Biochemist: The target is a short chain dehydrogenase from Pseudomonadota, possibly just one domain of it. Where does our nanobody sit?

Structural biologist: Across two helices, a strand and a loop. All the structures and outcomes here come from computation, not measurement.

Biochemist: The target sequence is MNHSFSSKVAIVTGGGSGIGKEVAARLVEAGAKVVISGRDEAKLHQAAADIDPSGAHVRYHAGDIAKPATATALVERATQDFGGVDILINNAGVFRGGFKPKCNGG

The starting nanobody is QVQLQESGGGLVQAGGSLRLSCAASGRTSSIYRMGWFRQAPGTEREFVAAIRWPNGNTYYADSVKGRFTISIDKAKNTVYLQMNSLKPEDTAVYYCAADLGGGEGYQYRYWGQGTQVTVSS

The two are predicted to dock like this:
């Protein structure tokens, strides 16, 4: 993979193991910055270290993704450390914060 | 809390070698990995190499693979960077950094003061 996602910032829920970790790894290989989420901080730390030996491309936040405070913290980390959010990969199921619904032609 | 002290920097001719050392003190039992980074004036800090404390696995930036070797002496809590075939482009301040578990979302939280490496042509 090349630089397909250079300058892009992604949030990947469930990124501490399995498919989510693999997705995060591929995004980093493609040039993205990534914030990974999950419930287990130790797993997130290990996954981040596996994906990103430099420590420059991955951040993590442990929390229950069903809670709005977790979604807020993920967006805040991405914005503060990487300048924004371009992509959401919702591997862990429900993501209930960080985006406001747009009013539809109503 | 961990303190890191780099040493071994200096002036060397292109093609030469240097060995950097980074001594860790304090809560060293919590160290998960250590890394070397470098920064030349007017540039962002750049990853050079890292080593995992538990298993010794090593990682290198593409620009230094085959020329630099990272190693550890756990008994001395010291990480080394053997730099061979040095180029003027390797000129920078070299920083040692440590990653401890429970880093609150950050990976490398502890940094040394840096040691200057200057490679003349």
């Amino acid at each position: 993979m090349n630089h397909s996602f250079s300058s892009k910032v992604a949030i990947v829920t469930g990124g501490g193991s399995g498919i989510g970790k693999e997705v995060a790894a591929r995004l980093v290989e493609a040039g993205a910055k990534v914030v990974i989420s999950g419930r287990d901080e130790a797993k997130l730390h290990q996954a981040a270290a596996d994906i990103d030996p430099s420590g420059a491309h991955v951040r993590y936040h442990a929390g229950d993704i069903a809670k709005p405070a977790t979604a807020t913290a993920l967006v805040e980390r991405a914005t503060q450390d990487f300048g924004g959010v371009d992509i959401l990969i919702n591997n862990a199921g429900v993501f209930r914060g960080g985006f406001k619904p747009k009013c539809n032609g109503g | 809390q961990v303190q890191l002290q780099e040493s071994g920097g200096g002036l060397v001719q292109a093609g030469g070698s240097l060995r950097l050392s980074c001594a860790a003190s304090g809560r060293t039992s919590s160290i998960y990995r250590m890394g070397w980074f470098r920064q030349a004036p007017g540039t962002e800090r750049e990853f050079v190499a890292a080593i995992r404390w538990p298993n010794g696995n090593t990682y290198y930036a593409d620009s230094v693979k085959g020329r630099f070797t990272i190693s550890i002496d756990k008994a001395k809590n010291t990480v080394y960077l053997q730099m061979n075939s040095l180029k003027p482009e390797d000129t920078a301040v070299y920083y040692c950094a440590a990653d401890l578990g429970g880093g609150e979302g950050y990976q490398y939280r502890y940094w040394g003061q840096g040691t200057q490496v200057t490679v003349s042509s």

Numbering is sequential along each chain, with no antibody scheme. The first round combines R33→K, G101→N and G102→R in the binder.

Structural biologist: R33, in CDR1, rests against target A49 and hydrogen-bonds to the P53 backbone; the CDR3 glycines graze target H45 and E41. The variant ranks far lower than the start, our running best. It cannot be placed reliably, so the cause is unclear.

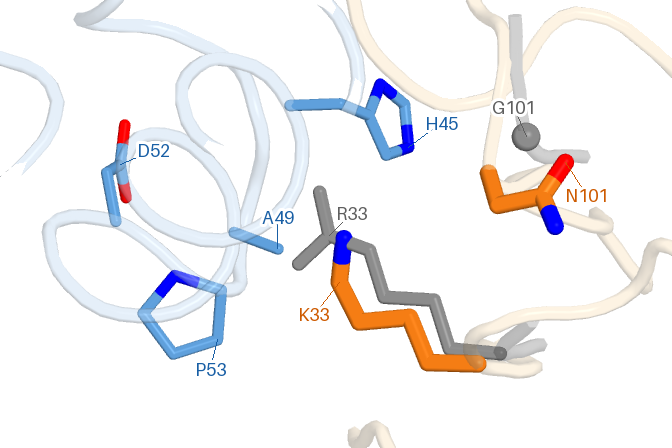
R33→K and G101→N near target H45, A49 and P53, with old side chains gray, new ones orange and target residues blue. These views use one predicted model apiece and draw its polar contacts as dashes; some don't hold up in repeat predictions, and the text doesn't count them.

Biochemist: What about D99→Q, Y106→E and Q107→V in CDR3?

Structural biologist: D99 hydrogen-bonds to target H45, and Y106 lies against target R59, R77 and D81. Q107 bonds to target D52 and the A49 and V58 backbones. The calculation strongly disfavors the trio, leaving the pose uncertain. Valine cannot make glutamine's side-chain bonds, which may contribute.

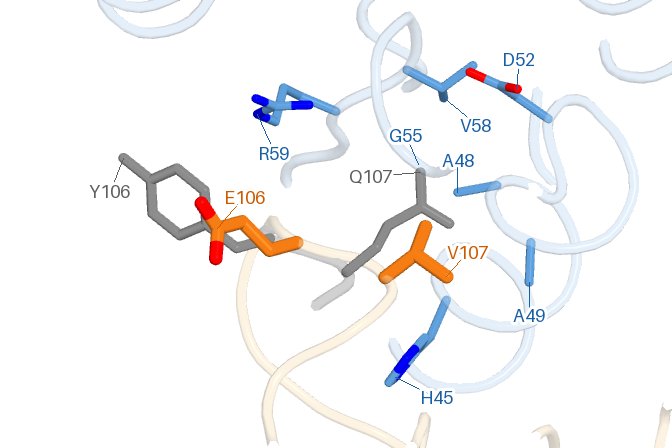
Q107→V and Y106→E near target A49, D52, V58 and R59.

Biochemist: And G101→R alone?

Structural biologist: The glycine only brushes target H45. The rank is essentially unchanged, and arginine engages H45 no further.

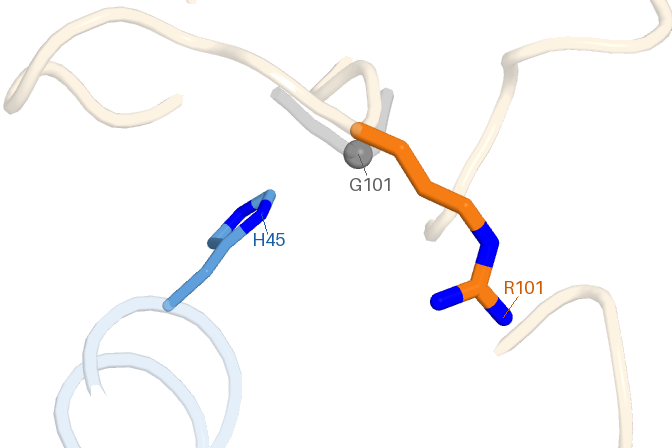
G101→R beside target H45.

Biochemist: Next come Y32→T, Y106→E and Q107→Y.

Structural biologist: Y32, in CDR1, leans on target H45, Y106 on R59, R77 and D81, and Q107 bonds around target D52. This ranks far lower, with no dependable pose to explain why.

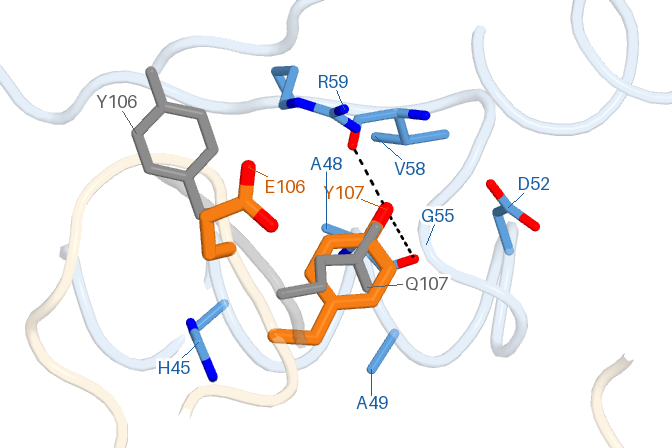
Q107→Y and Y106→E near target A48, D52 and R59.

Biochemist: What does G105→F do?

Structural biologist: G105 shares a backbone hydrogen bond with target Y60. The calculation disfavors the mutation. Phenylalanine meets target R77, but the Y60 bond goes, as do E104's bond to R77 and Y106's contacts with R59 and R77. The ring probably crowds the loop.

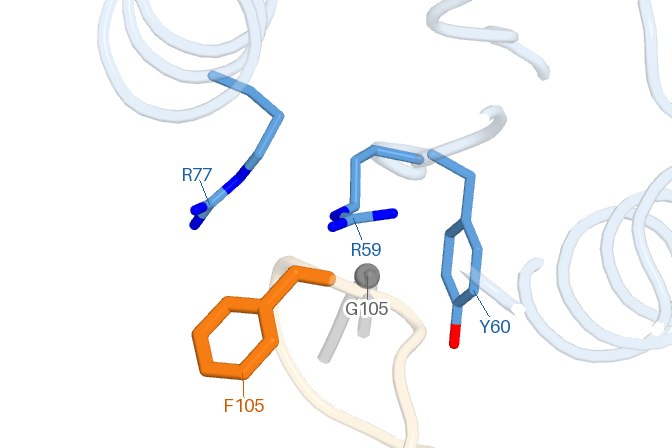
G105→F near target R59, Y60 and R77.

Biochemist: Suppose we combine Y32→T, G105→M and Y108→I.

Structural biologist: Y32 contacts target H45, and G105 target Y60. Y108 bonds to the target's P53 backbone and covers S54 and G55. The set ranks much lower. Without a trustworthy pose, I cannot separate the effects.

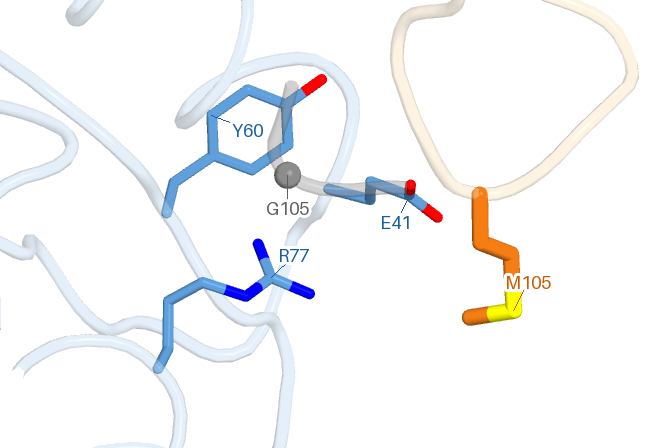
G105→M, laid onto the earlier pose, near target E41, Y60 and R77.

Biochemist: How about G103→D?

Structural biologist: G103 skims target E41 and Y60. The rank stays about level. Aspartate remains peripheral, while Y32 gains target A49. The bonds from G105 to target Y60 and Q107 to target D52 vanish, so neither seems essential.

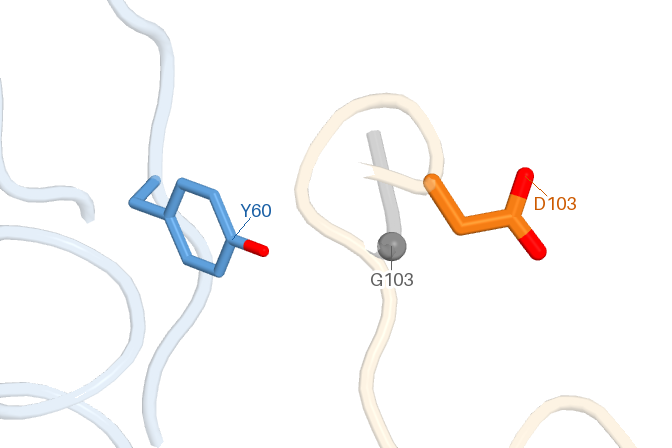
G103→D beside target Y60.

Biochemist: And Q107→Y by itself?

Structural biologist: Besides its three hydrogen bonds, Q107 nestles against target A48 and G55. Tyrosine ranks lower. It touches target H45, A48, D52 and G55, but bonds only to the A48 backbone. G103 gains a bond to target E41, and Y106 loses R77. A slim amide, both donor and acceptor, probably fits better.

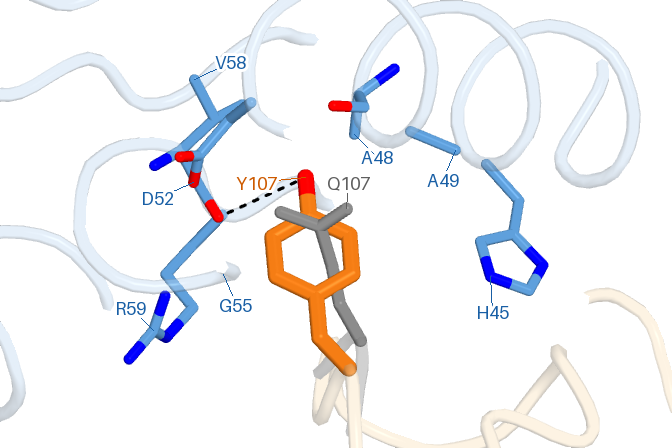
Q107→Y among target H45, A48, D52 and G55.

Biochemist: Now R52→K, G105→V and Y106→F.

Structural biologist: R52, in CDR2, forms a salt bridge with target D50; G105 and Y106 meet the target around R59, Y60 and R77. The combination is disfavored by the calculation. Lysine keeps the bridge, but valine and phenylalanine make only glancing contact, and D99 and Q107 loosen. That suggests poorer CDR3 seating.

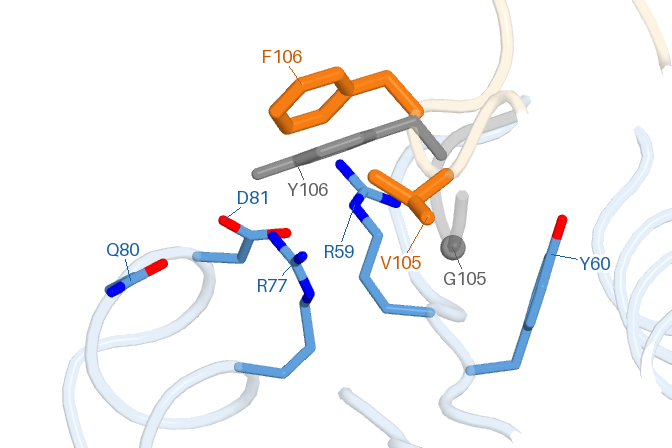
Y106→F and G105→V near target R59, Y60, R77 and D81.

Biochemist: What happens with Y106→S?

Structural biologist: It removes the ring lying against target R59, R77 and D81. This ranks higher and becomes the running best. Serine tucks against target A48 and bonds to the V58 backbone, while Q107 moves from A48 to R59. G105's bond to target Y60 and D99's packing against H45 are lost. A small polar residue may let the loop settle differently.

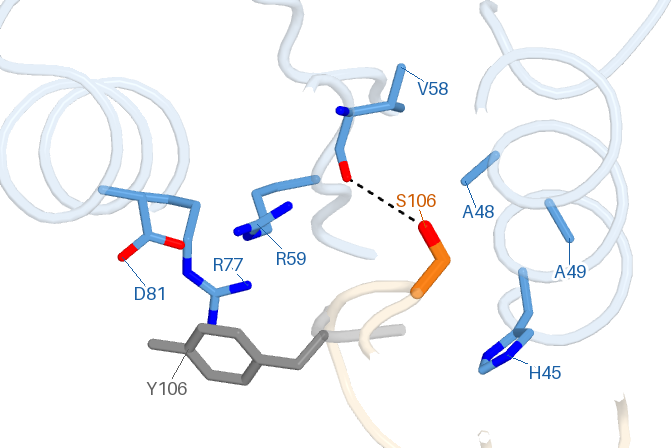
Y106→S near target A48, V58, R59 and R77.

Biochemist: On that background, D99→S?

Structural biologist: D99 still hydrogen-bonds to target H45. The calculation shows no real preference, so D99 stays. Serine scarcely reaches H45, but R33 and R52 bond to it instead, perhaps compensating. They give up their bonds to the target's D52 and P53 backbones and to D50, respectively.

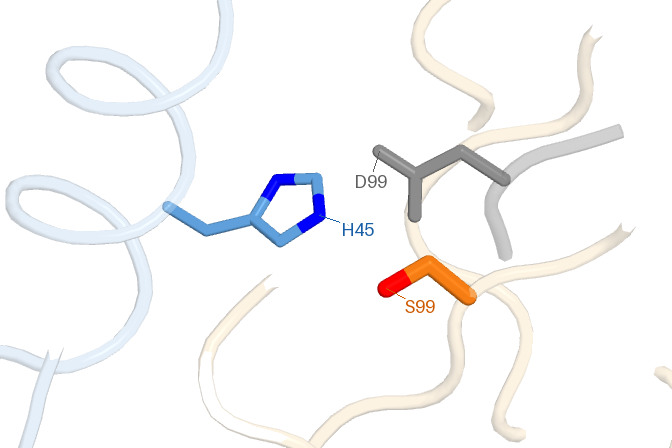
D99→S beside target H45.

Biochemist: And N57→I in CDR2?

Structural biologist: N57 has no lasting target contact. The rank hardly moves, and isoleucine finds no partner either.

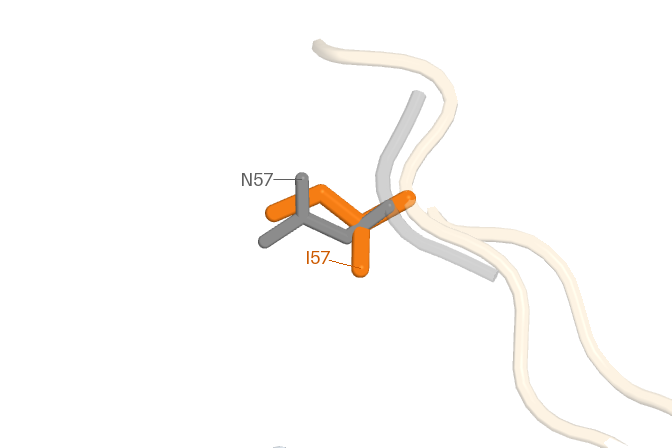
N57→I, with no target residue near enough to draw.

Biochemist: Then D99→E, G103→Q and Y108→R.

Structural biologist: D99 holds target H45, G103's backbone now bonds to target Y60, and Y108 covers target P53 to G55. The variant ranks far below the running best. Its placement is unreliable, so no single mutation can be blamed.

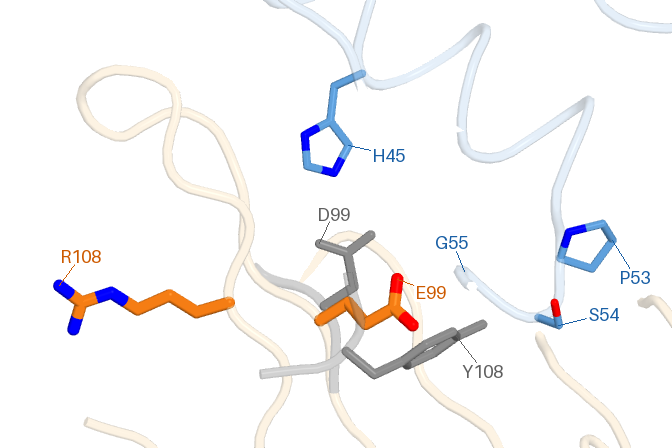
Y108→R and D99→E, laid onto the earlier pose, near target H45, P53 and S54.

Biochemist: What of D99→N, G103→P and G105→Q?

Structural biologist: D99 and G103 bond to target H45 and Y60, while G105 lightly touches both, plus R59 and R77. These are heavily disfavored by the calculation, and no clear pose emerges. Replacing two flexible glycines, one with proline, may restrict the loop.

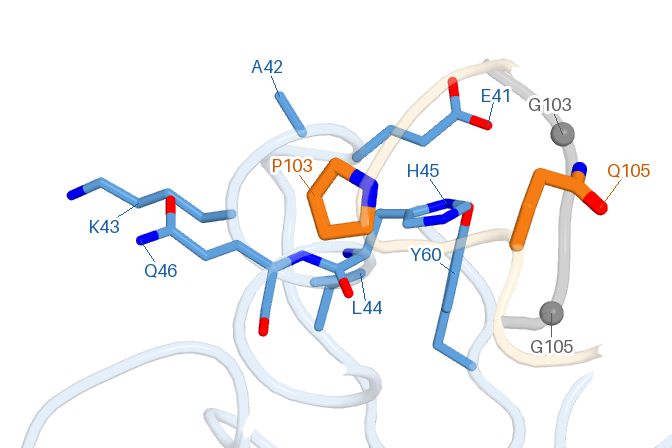
G105→Q and G103→P, laid onto the earlier pose, near target E41, H45 and Y60.

Biochemist: How does E104→D fare?

Structural biologist: E104 now has a salt bridge to target R77. The two designs rank alike, so glutamate stays. Aspartate keeps the bridge and adds a backbone bond to R77; either length apparently reaches.

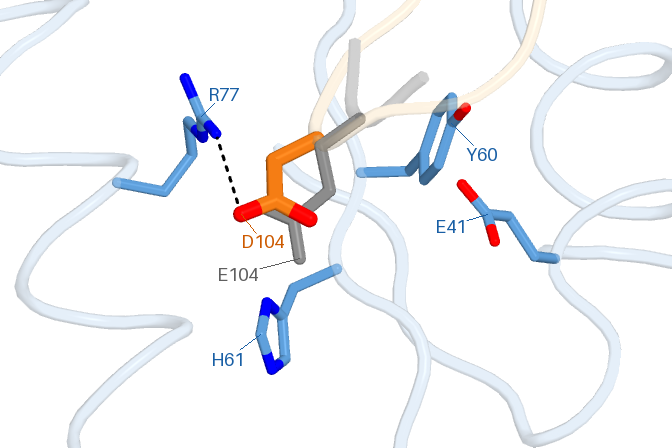
E104→D near target Y60 and R77.

Biochemist: And R33→G?

Structural biologist: R33 lies against target A49 and bonds to the D52 and P53 backbones. Glycine ranks lower. It makes no steady contact, and although CDR3 regains some contacts, S106 loses its bond to target V58 and Q107 loses R59. Arginine's reach and hydrogen-bond donors probably help anchor the binder.

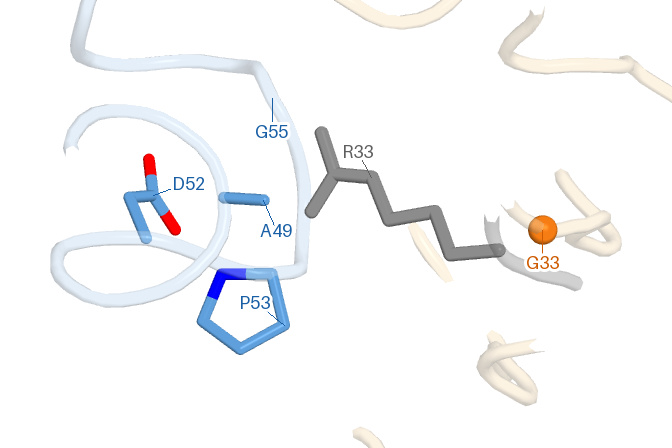
R33→G near target A49, D52 and P53.

Biochemist: Consider E104→Y, S106→K and Y108→I.

Structural biologist: E104 pairs with target R77, S106 meets target A48 and V58, and Y108 covers target P53 to G55. The calculation strongly disfavors them and gives no convincing pose. Lysine may be too long there, but that is a guess.

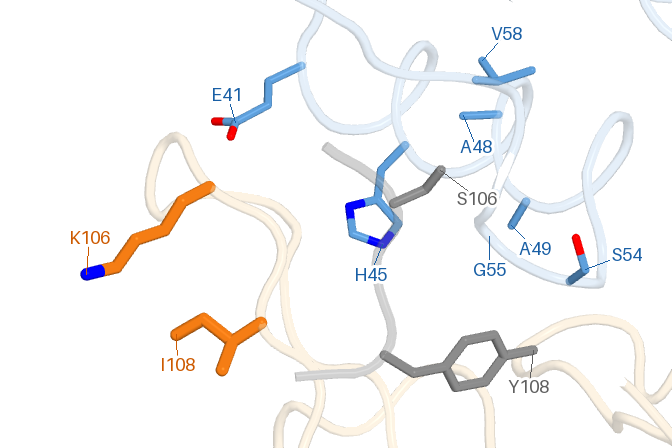
S106→K and Y108→I, laid onto the earlier pose, near target A48, S54 and V58.

Biochemist: What about R52→I, G101→R and E104→S?

Structural biologist: R52 and E104 form salt bridges with target D50 and R77, and G101 grazes target H45. The calculation favors this set, making it the running best. All three new residues touch the target only lightly. Both bridges and S106's bond to target V58 disappear, while binder Y59 gains target D50. These contacts do not explain the gain, and G101→R alone made no difference earlier.

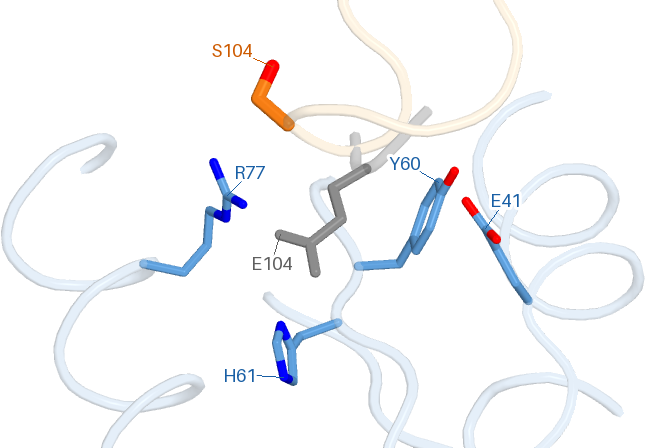
E104→S near target Y60 and R77.

Biochemist: From there, Y59→G?

Structural biologist: Binder Y59 hydrogen-bonds to target D50 and lies against D50 and P53. The mutant ranks lower, so tyrosine stays. Glycine just brushes P53, and framework F37 loses target S54, although I52 gains A49. Both ring and hydroxyl are probably useful.

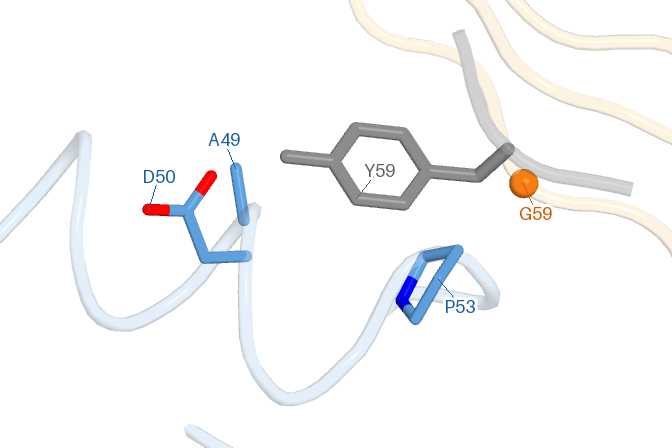
Y59→G near target A49, D50 and P53.

Biochemist: Which design is best overall?

Structural biologist: The one carrying R52→I, G101→R, E104→S and Y106→S. It ranks far higher than the start, with moderate confidence in its predicted interface.

Its sequence is QVQLQESGGGLVQAGGSLRLSCAASGRTSSIYRMGWFRQAPGTEREFVAAIIWPNGNTYYADSVKGRFTISIDKAKNTVYLQMNSLKPEDTAVYYCAADLRGGSGSQYRYWGQGTQVTVSS

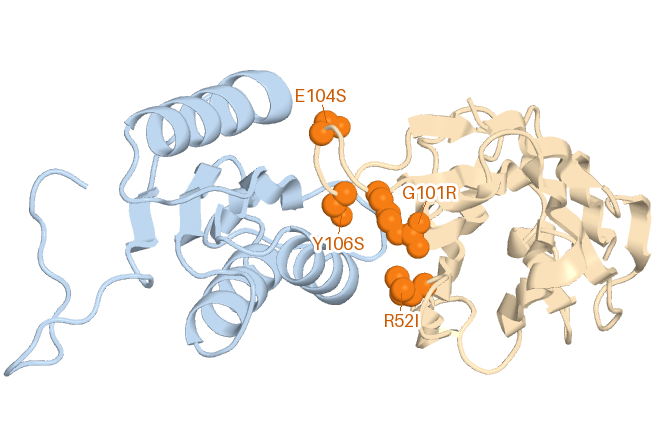
The final complex, target pale blue and binder pale orange, with side chains that differ from the start as orange spheres.

Biochemist: So what does this target want from a binder?

Structural biologist: The predictions favor arginine at binder 33, reaching the target's D52 and P53 backbones, and tyrosine at 59, against target D50 and P53. Binder F37, F47 and Y108 add aromatic cover around target S54, and Y32 meets target H45, though none was varied alone.

In CDR3, they favor small, polar serine at 106 and glutamine over tyrosine at 107, which end up against target Y60 and R59. Binder 57, 99 and 101 tolerate the single mutations tried, and the salt bridges to target D50 and R77 look dispensable. The predictions argue against bulk at binder 105, stripping the side chains from 33 or 59, and most of the combined mutations that remove several CDR3 contacts at once.